Engineer: The target is a C_GCAxxG_C_C family protein from unclassified Chloroflexota.

Target sequence: MSEQASQRSLQLFRSGFFCAESVLLAIAESQGIQSNLIPRIATGFCSGISRNGGMCGAVSGGIMGIGLVAGRNSPSESLEPTFTLAQKLINAFEEQYGSVNCRQLIGCDLATESGQRYFMENNLMKHCLQYAEGATRLAISLIDGRSSG

Starting minibinder: SERERRRRERRRRANDLKMRIFSAEYNRDYLRDHVEELRAEIRGEGPDQKRPLTPAEKARHRERIEASKRLYRQAKALRRVLLRRLREVLAEP

Co-folded model of the target and the binder:
């Protein structure tokens, strides 16, 4: 399941979606969840939160994907199921890739024209594909693991 | 000024389109090459290929080829639309 979903996130990225959109939609599909709000709620999280040097969109997409199965719809429900999985995703991603921050991961500032040019000239999008694949795999593994414990 | 604000907004819109065009071109080129790689593997000519594919593996490759060709055409069409939009933005007064 995690390998199939991670391959799907790559297909979605290659179809023209970006990191957060691709990861969220792939996770949603793997869980049998369809909504006209998916992937559109993730668009602003793409590219380090709209090219602002924020969290990697693949990580944000993974957290949103975890929320589809572990999130809450009422303030009376516990935050713990979602927070625990999200923290594990963030920690595992950072251990594997060295950061959860877009600017740090790609080594340029997408908020600037020079950073955007550097991104294109050095083919840094290939790394974003790797991050999307990795975040999807991690998120699905965490989602599947909660049912075994 | 109003003139400076409009120039900055136009520049931002143009840069957004350039990034999206780059992404579509990257995807188009990858998918073209991926189709050729899968075809080569069906023929037994993959660069890291150790053995011929089984009939089941060939069938799976053929399915992947058709999916990749569809995505390739989508990437080309998206690029065309984005290029048209970029030209329009750059032509604004």
């Amino acid at each position: 399941m995690s390998e199939q979903a991670s391959q799907r996130s790559l297909q979605l990225f290659r179809s023209g979606f970006f990191c957060a959109e691709s990861v969220l939609l792939a996770i949603a599909e793997s869980q049998g969840i369809q909504s006209n709000l998916i992937p559109r709620i993730a668009t602003g999280f793409c590219s380090g939160i709209s090219r602002n040097g924020g969290m990697c969109g693949a990580v944000s997409g993974g957290i949103m994907g975890i929320g589809l199965v572990a999130g809450r719809n009422s303030p009376s429900e516990s935050l713990e199921p979602t927070f625990t999985l999200a923290q594990k995703l963030i920690n595992a991603f950072e251990e594997q890739y060295g950061s959860v921050n877009c600017r740090q991961l790609i080594g340029c500032d997408l908020a600037t024209e020079s950073g955007q040019r550097y991104f294109m000239e050095n083919n840094l999008m290939k790394h974003c594909l790797q991050y999307a694949e990795g975040a999807t795999r991690l998120a699905i593994s965490l989602i599947d693991g909660r049912s075994s414990g | 000024s109003e003139r400076e604000r409009r120039r900055r907004e136009r520049r931002r819109r143009a840069n957004d389109l350039k990034m999206r065009i780059f992404s579509a071109e990257y995807n188009r080129d990858y998918l073209r090459d991926h189709v050729e790689e899968l075809r080569a593997e069906i023929r037994g000519e993959g660069p890291d290929q150790k053995r011929p594919l089984t009939p089941a593996e060939k069938a799976r490759h053929r399915e992947r080829i058709e999916a990749s060709k569809r995505l390739y055409r989508q990437a080309k069409a998206l690029r065309r639309v984005l290029l048209r939009r970029l030209r329009e933005v750059l032509a604004e007064p």

Analyst: All structures and binding effects here are computed, not measured.

Engineer: Do the mutations N15Q and Y26G make a better or a worse binder?

Analyst: A worse one, by prediction. In the starting design, our reference, binder N15 hydrogen-bonds to target E113, and Y26 rests on target M125, K126 and L129. The variant has no reliable pose. Glycine removes the ring and can loosen a helix, but either mutation could be responsible.

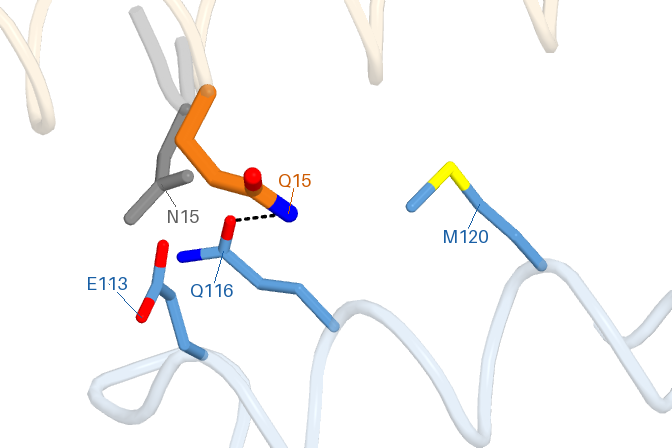
N15Q near target E113, Q116 and M120, with old side chains gray, new ones orange and target residues blue. Each close-up shows one of several predicted models, with close polar atoms joined by dashes; a bond that most other predictions lack is treated as absent in the text.

Engineer: Would S23K hurt the binder's grip?

Analyst: Yes, predicted binding weakens. Binder S23 sits against target F18 and M125. With lysine the placement becomes uncertain, so contacts can't tell us why.

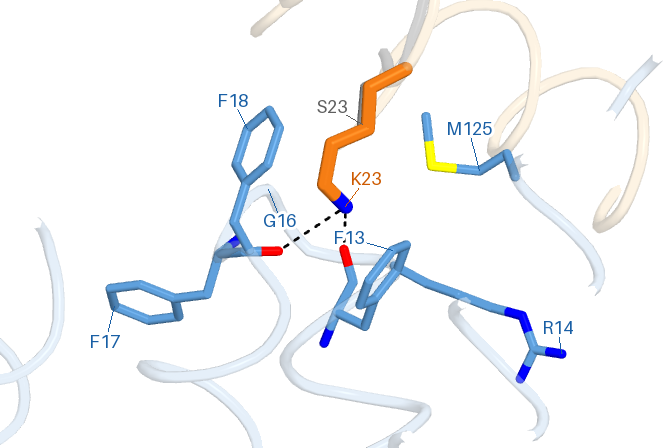
S23K beside target F13, F17, F18 and M125.

Engineer: Do F22H and R64E render the binder less effective?

Analyst: No, more effective in the predictions, and both enter the reference. Binder F22 touches target F119, M120 and M125, while H22 keeps only M120. Position 64, on the binder's second helix, makes no lasting contact either way. The contacts don't explain this gain.

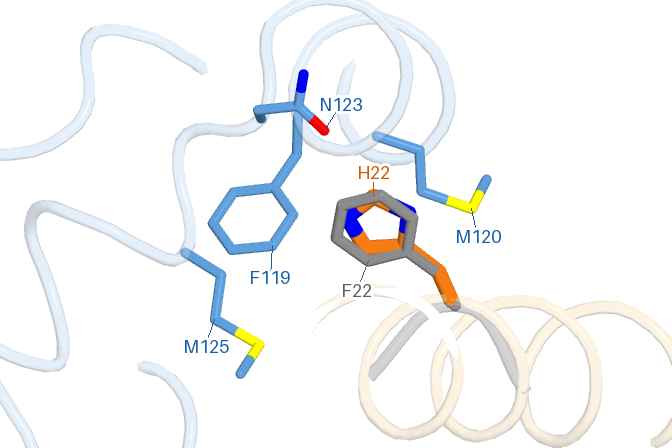
F22H beside target F119, M120 and M125.

Engineer: Is binding better after H22L and Y26W, or not?

Analyst: Not. It's predicted to be far worse, with no dependable pose. Both mutations alter first-helix residues facing the target's M120 to L129 stretch. Tryptophan may be too bulky, though leucine could also be at fault.

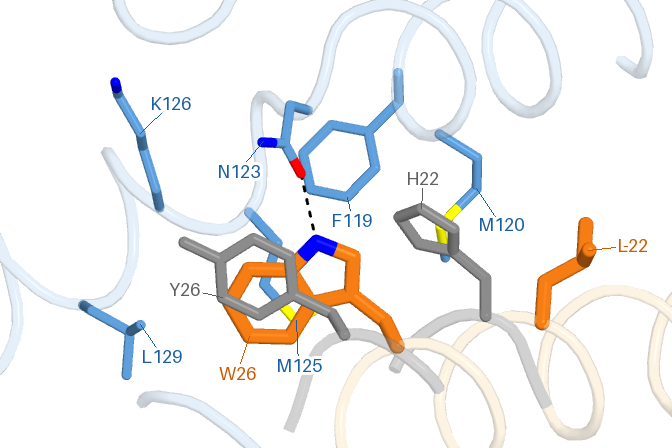
H22L and Y26W near target M120, M125, K126 and L129.

Engineer: Would Y30H strengthen the grip?

Analyst: No, it weakens the modelled grip. Binder Y30 lies against target R14 and hydrogen-bonds to it. The variant's position is unresolved, but the shorter histidine may be unable to reproduce that pairing.

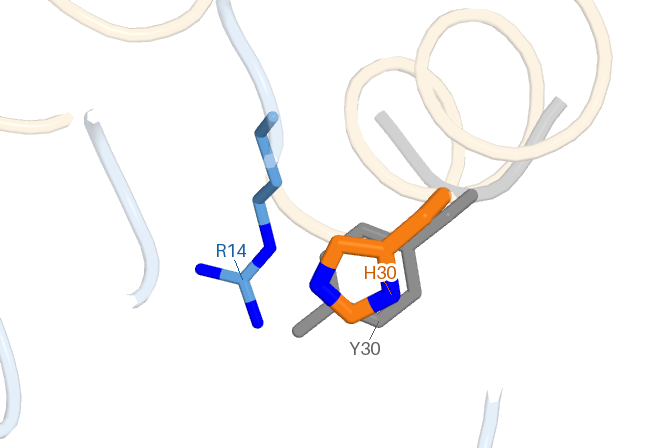
Y30H beside target R14.

Engineer: Is N27D with L71F an upgrade?

Analyst: No, a large predicted downgrade, without a trustworthy pose. Binder N27 hydrogen-bonds to the backbone of target F13 and R14, and L71 touches target S15. Aspartate lacks asparagine's hydrogen-bond donor, which may matter, although the larger phenylalanine is also suspect.

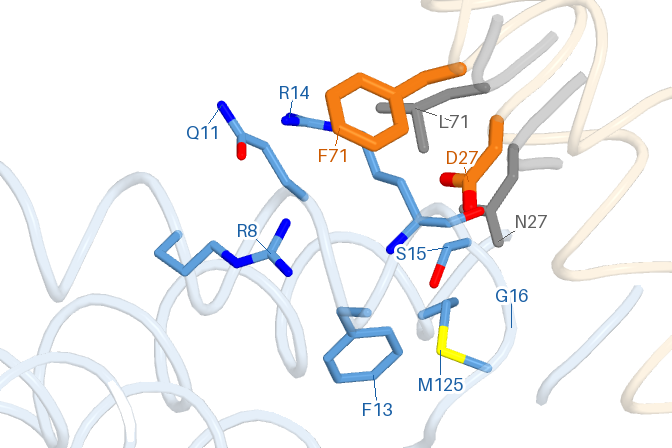
N27D and L71F near target F13, R14 and S15.

Engineer: Do Y26M and N27S make it better or worse?

Analyst: Neither; predicted binding stays comparable, so the reference stands. Binder M26 retains tyrosine's partners, target M125, K126 and L129, while S27 keeps the backbone bond to target R14 but loses F13. Binder M19 gains target F18 and M125, perhaps offsetting contacts lost elsewhere.

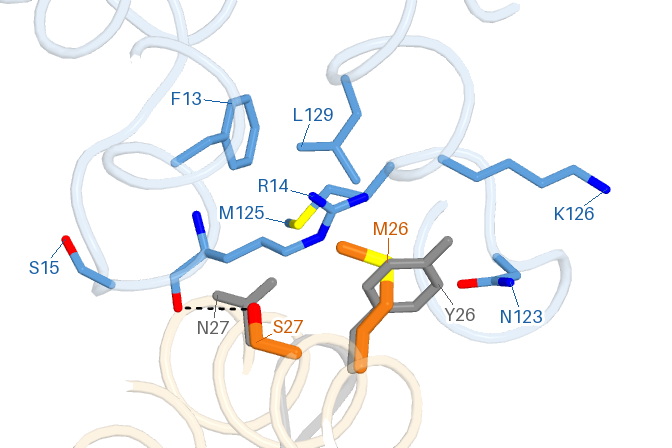
Y26M and N27S near target F13, R14, M125, K126 and L129.

Engineer: Would S23T with Y30Q hurt?

Analyst: Yes, binding is expected to weaken. Threonine adds a branch where binder S23 meets target F18 and M125, and glutamine removes the ring beside target R14. With no settled pose, I can't separate their effects.

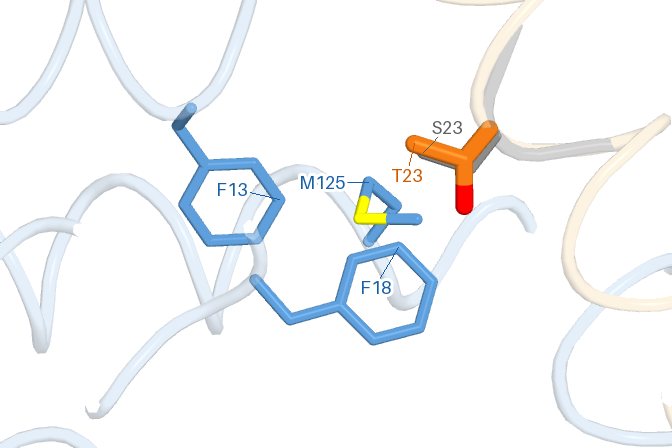
S23T beside target F13, F18 and M125.

Engineer: Do S23K and Y30D leave it less effective?

Analyst: No, far more effective as modelled, and both are carried forward. Binder K23 keeps serine's contacts with target F18 and M125, adds F13 and G16, and hydrogen-bonds to the backbone of F13 and F17. Lysine's long chain suits the greasy surface, and its amine suits backbone carbonyls. Binder D30 replaces tyrosine's hydrogen bond to target R14 with a salt bridge, and binder L31 and H34 now touch that arginine too.

S23K alone fares worse in step 2, so any benefit from it seems to depend on D30, the intervening H22 and E64, or a combination.

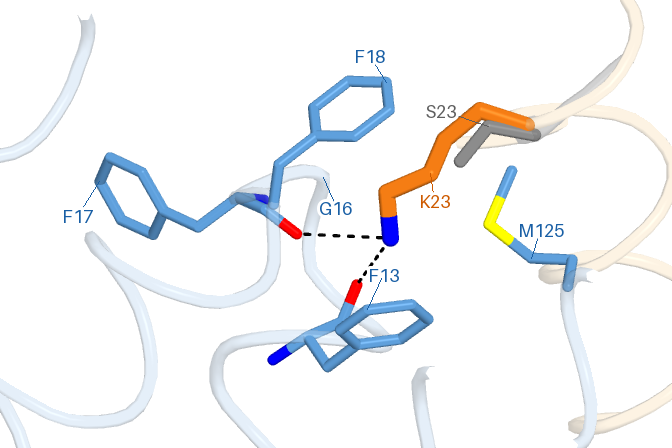
S23K beside target F13, G16, F17, F18 and M125.

Engineer: Is binding better after Y26F and L71N?

Analyst: Better, yes, by computation, and both join the reference. Binder F26 keeps tyrosine's contacts with target N123, M125 and K126 and adds F13 and L129. Dropping the hydroxyl may let the ring settle into this largely hydrophobic patch. Binder N71 touches target R14 and S15 as leucine does. Neither mutation is tested alone.

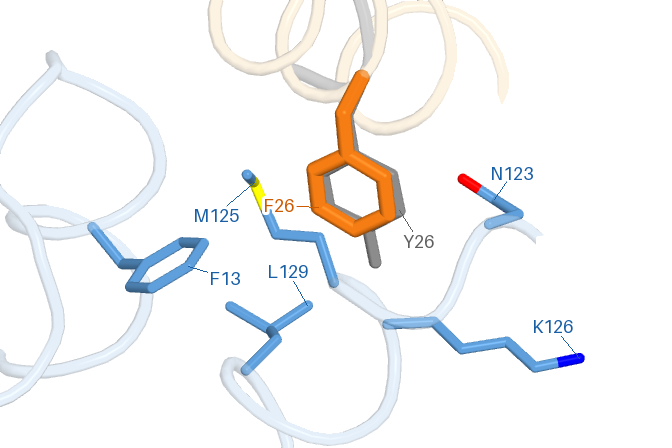
Y26F among target F13, N123, M125, K126 and L129.

Engineer: Would A75V strengthen the grip?

Analyst: No, predicted binding stays roughly level, and the reference keeps alanine. Valine reaches target S15, which alanine doesn't steadily touch, while binder N71 trades contact with target R14 for a backbone bond to Q11. The changes may cancel.

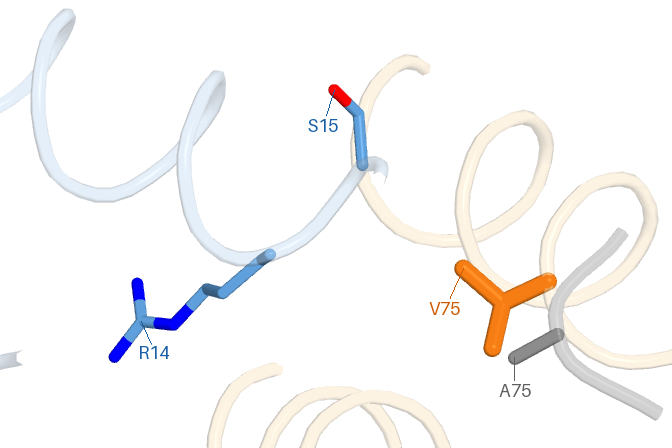
A75V near target R14 and S15.

Engineer: Are K23E and F26L an upgrade?

Analyst: No, a steep computed downgrade, with no clear binding arrangement. Glutamate can't donate lysine's hydrogen bonds to the target's F13 and F17 backbone, and leucine offers less surface to the patch around target M125. Either could contribute.

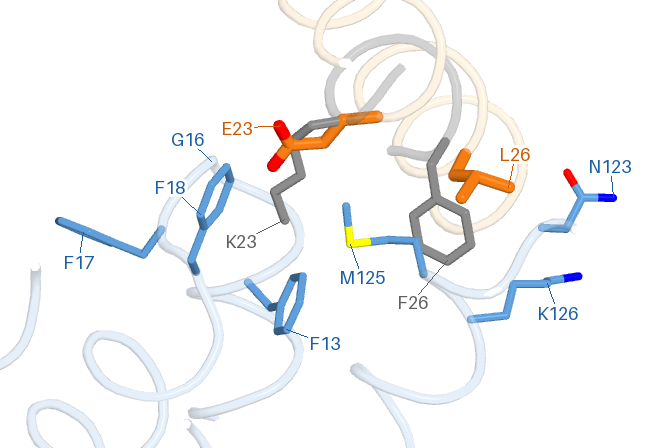
K23E and F26L near target F13, F17, F18 and M125.

Engineer: Is the binder better or worse with D30L and E64N?

Analyst: Much worse, the predictions say. Binder L30 touches target R14 and L129 but can't form aspartate's salt bridge. Binder E64, which by now hydrogen-bonds to target Q11, loses that contact as the shorter asparagine. Added hydrophobic contact apparently doesn't repay these losses.

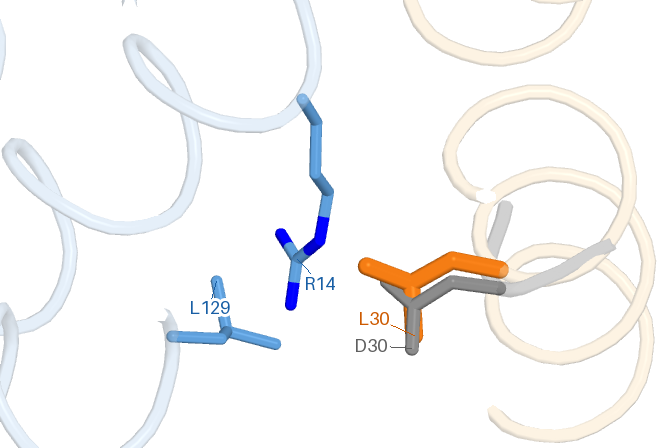
D30L beside target R14 and L129.

Engineer: Would N27S with Q74T hurt the grip?

Analyst: Yes, predicted binding drops sharply. Binder S27 again holds the backbone of target R14 but not F13, while position 74 only grazes target S15 either way. Binder H22, F26 and N71 also lose contacts. Serine's tolerance in step 7 may depend on its surroundings, or T74 may be costly.

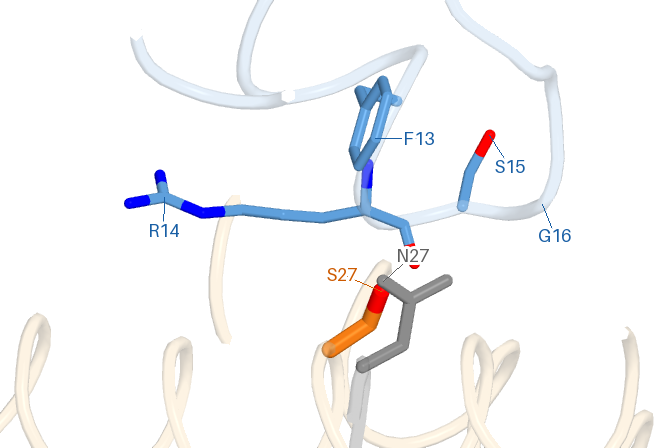
N27S beside target F13, R14, S15 and G16.

Engineer: Do K23I and N27D render it less effective?

Analyst: Yes, far less, as modelled. Binder I23 still meets target F18 and M125, but D27 only brushes F13, R14 and G16. Both positions lose their hydrogen bonds to the target backbone, suggesting that this loop needs donors as well as packing.

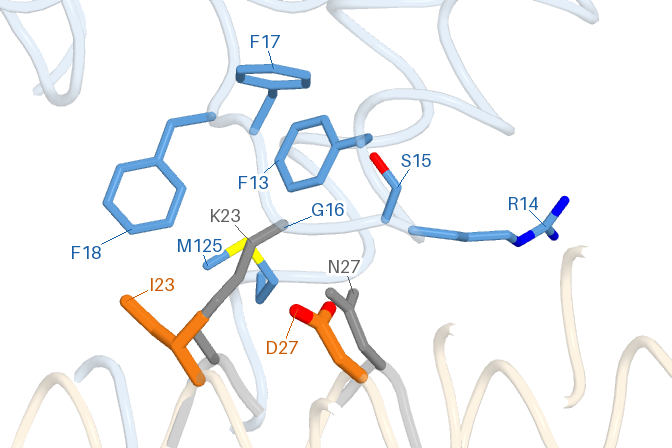
K23I and N27D near target F13, R14, F17 and F18.

Engineer: Is binding better after A67I, or not?

Analyst: Better in the prediction, and it enters the reference. Binder A67, on the second helix, has no stable target contact, whereas isoleucine leans on target Q11. This single mutation probably helps by filling a gap.

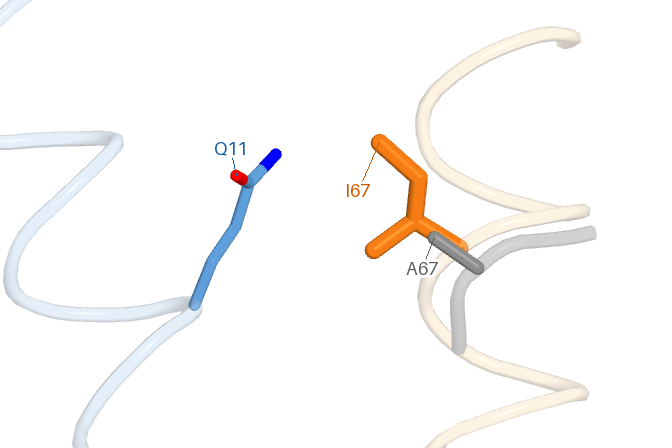
A67I beside target Q11.

Engineer: Would K23R and E64N strengthen the grip?

Analyst: No, the expected grip is much weaker. Binder R23 reproduces lysine's contacts, backbone bonds included, but N64 loses glutamate's hydrogen bond and scarcely reaches target Q11. Binder F26 also loses target F13, and N71 loses R14. E64N features in step 13 too, making it a suspect without clearing arginine.

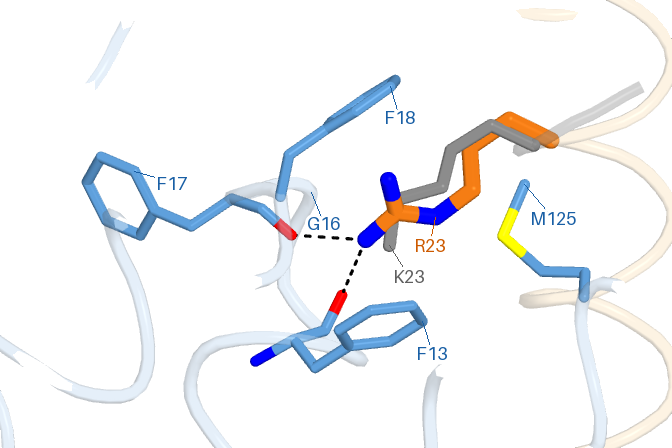
K23R beside target F13, G16, F17, F18 and M125.

Engineer: Is D16Q with F26R an upgrade?

Analyst: No, a major predicted downgrade, and the pose is in doubt. Glutamine removes the charge behind binder D16's salt bridge with target R51. Arginine brings positive charge to a largely hydrophobic site beside target K126. Both are plausible causes.

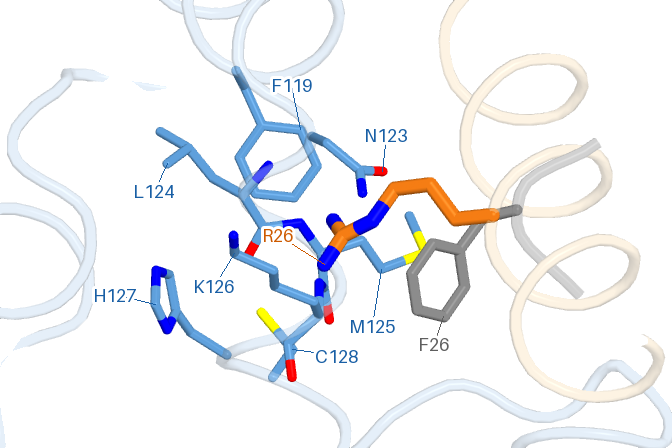
F26R, laid onto the reference's pose, near target N123, M125 and K126.

Engineer: Which design comes out best?

Analyst: The reference from step 16, carrying F22H, S23K, Y26F, Y30D, R64E, A67I and L71N. It is predicted to bind far better than the start, with a well-defined interface.

Final sequence: SERERRRRERRRRANDLKMRIHKAEFNRDDLRDHVEELRAEIRGEGPDQKRPLTPAEKARHREEIEISKRNYRQAKALRRVLLRRLREVLAEP

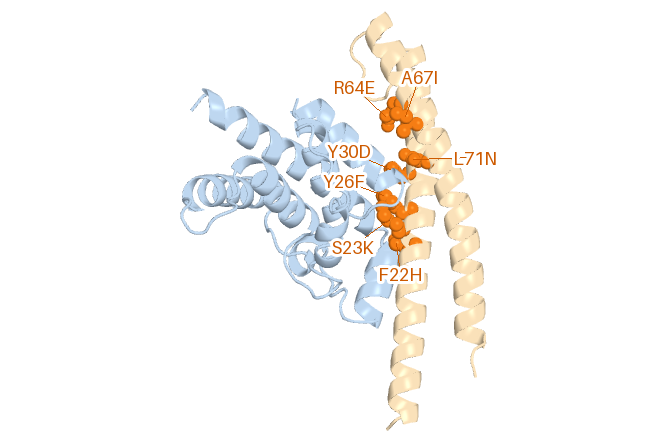
The final complex, with the target pale blue, the binder pale orange and side chains that differ from the start as orange spheres.

Engineer: What does this target want from a binder?

Analyst: The predictions favor hydrogen-bond donors on the binder's first helix: K23 for the backbone of target F13 and F17, and N27 for that of F13 and R14. Beside them, binder F26 fills the hydrophobic patch around target F13, M125 and L129, while M19 and H22 cover target F119 and M120.

Complementary charges flank this center: binder R11 with target E113, D16 with R51, and D30 with R14, which binder L31 and H34 also flank. On the second helix, the predictions favor engaging target Q11 with a long polar side chain at 64, a hydrophobic one at 67 and an amide at 71.

They argue against losing the donors at 23 and 27, removing the acids at 16 and 30, shortening E64, or putting glycine, leucine, tryptophan or arginine at 26. Those cautions come from paired mutations, so individual blame is uncertain, and as S23K shows, the same mutation can fare differently when other positions change.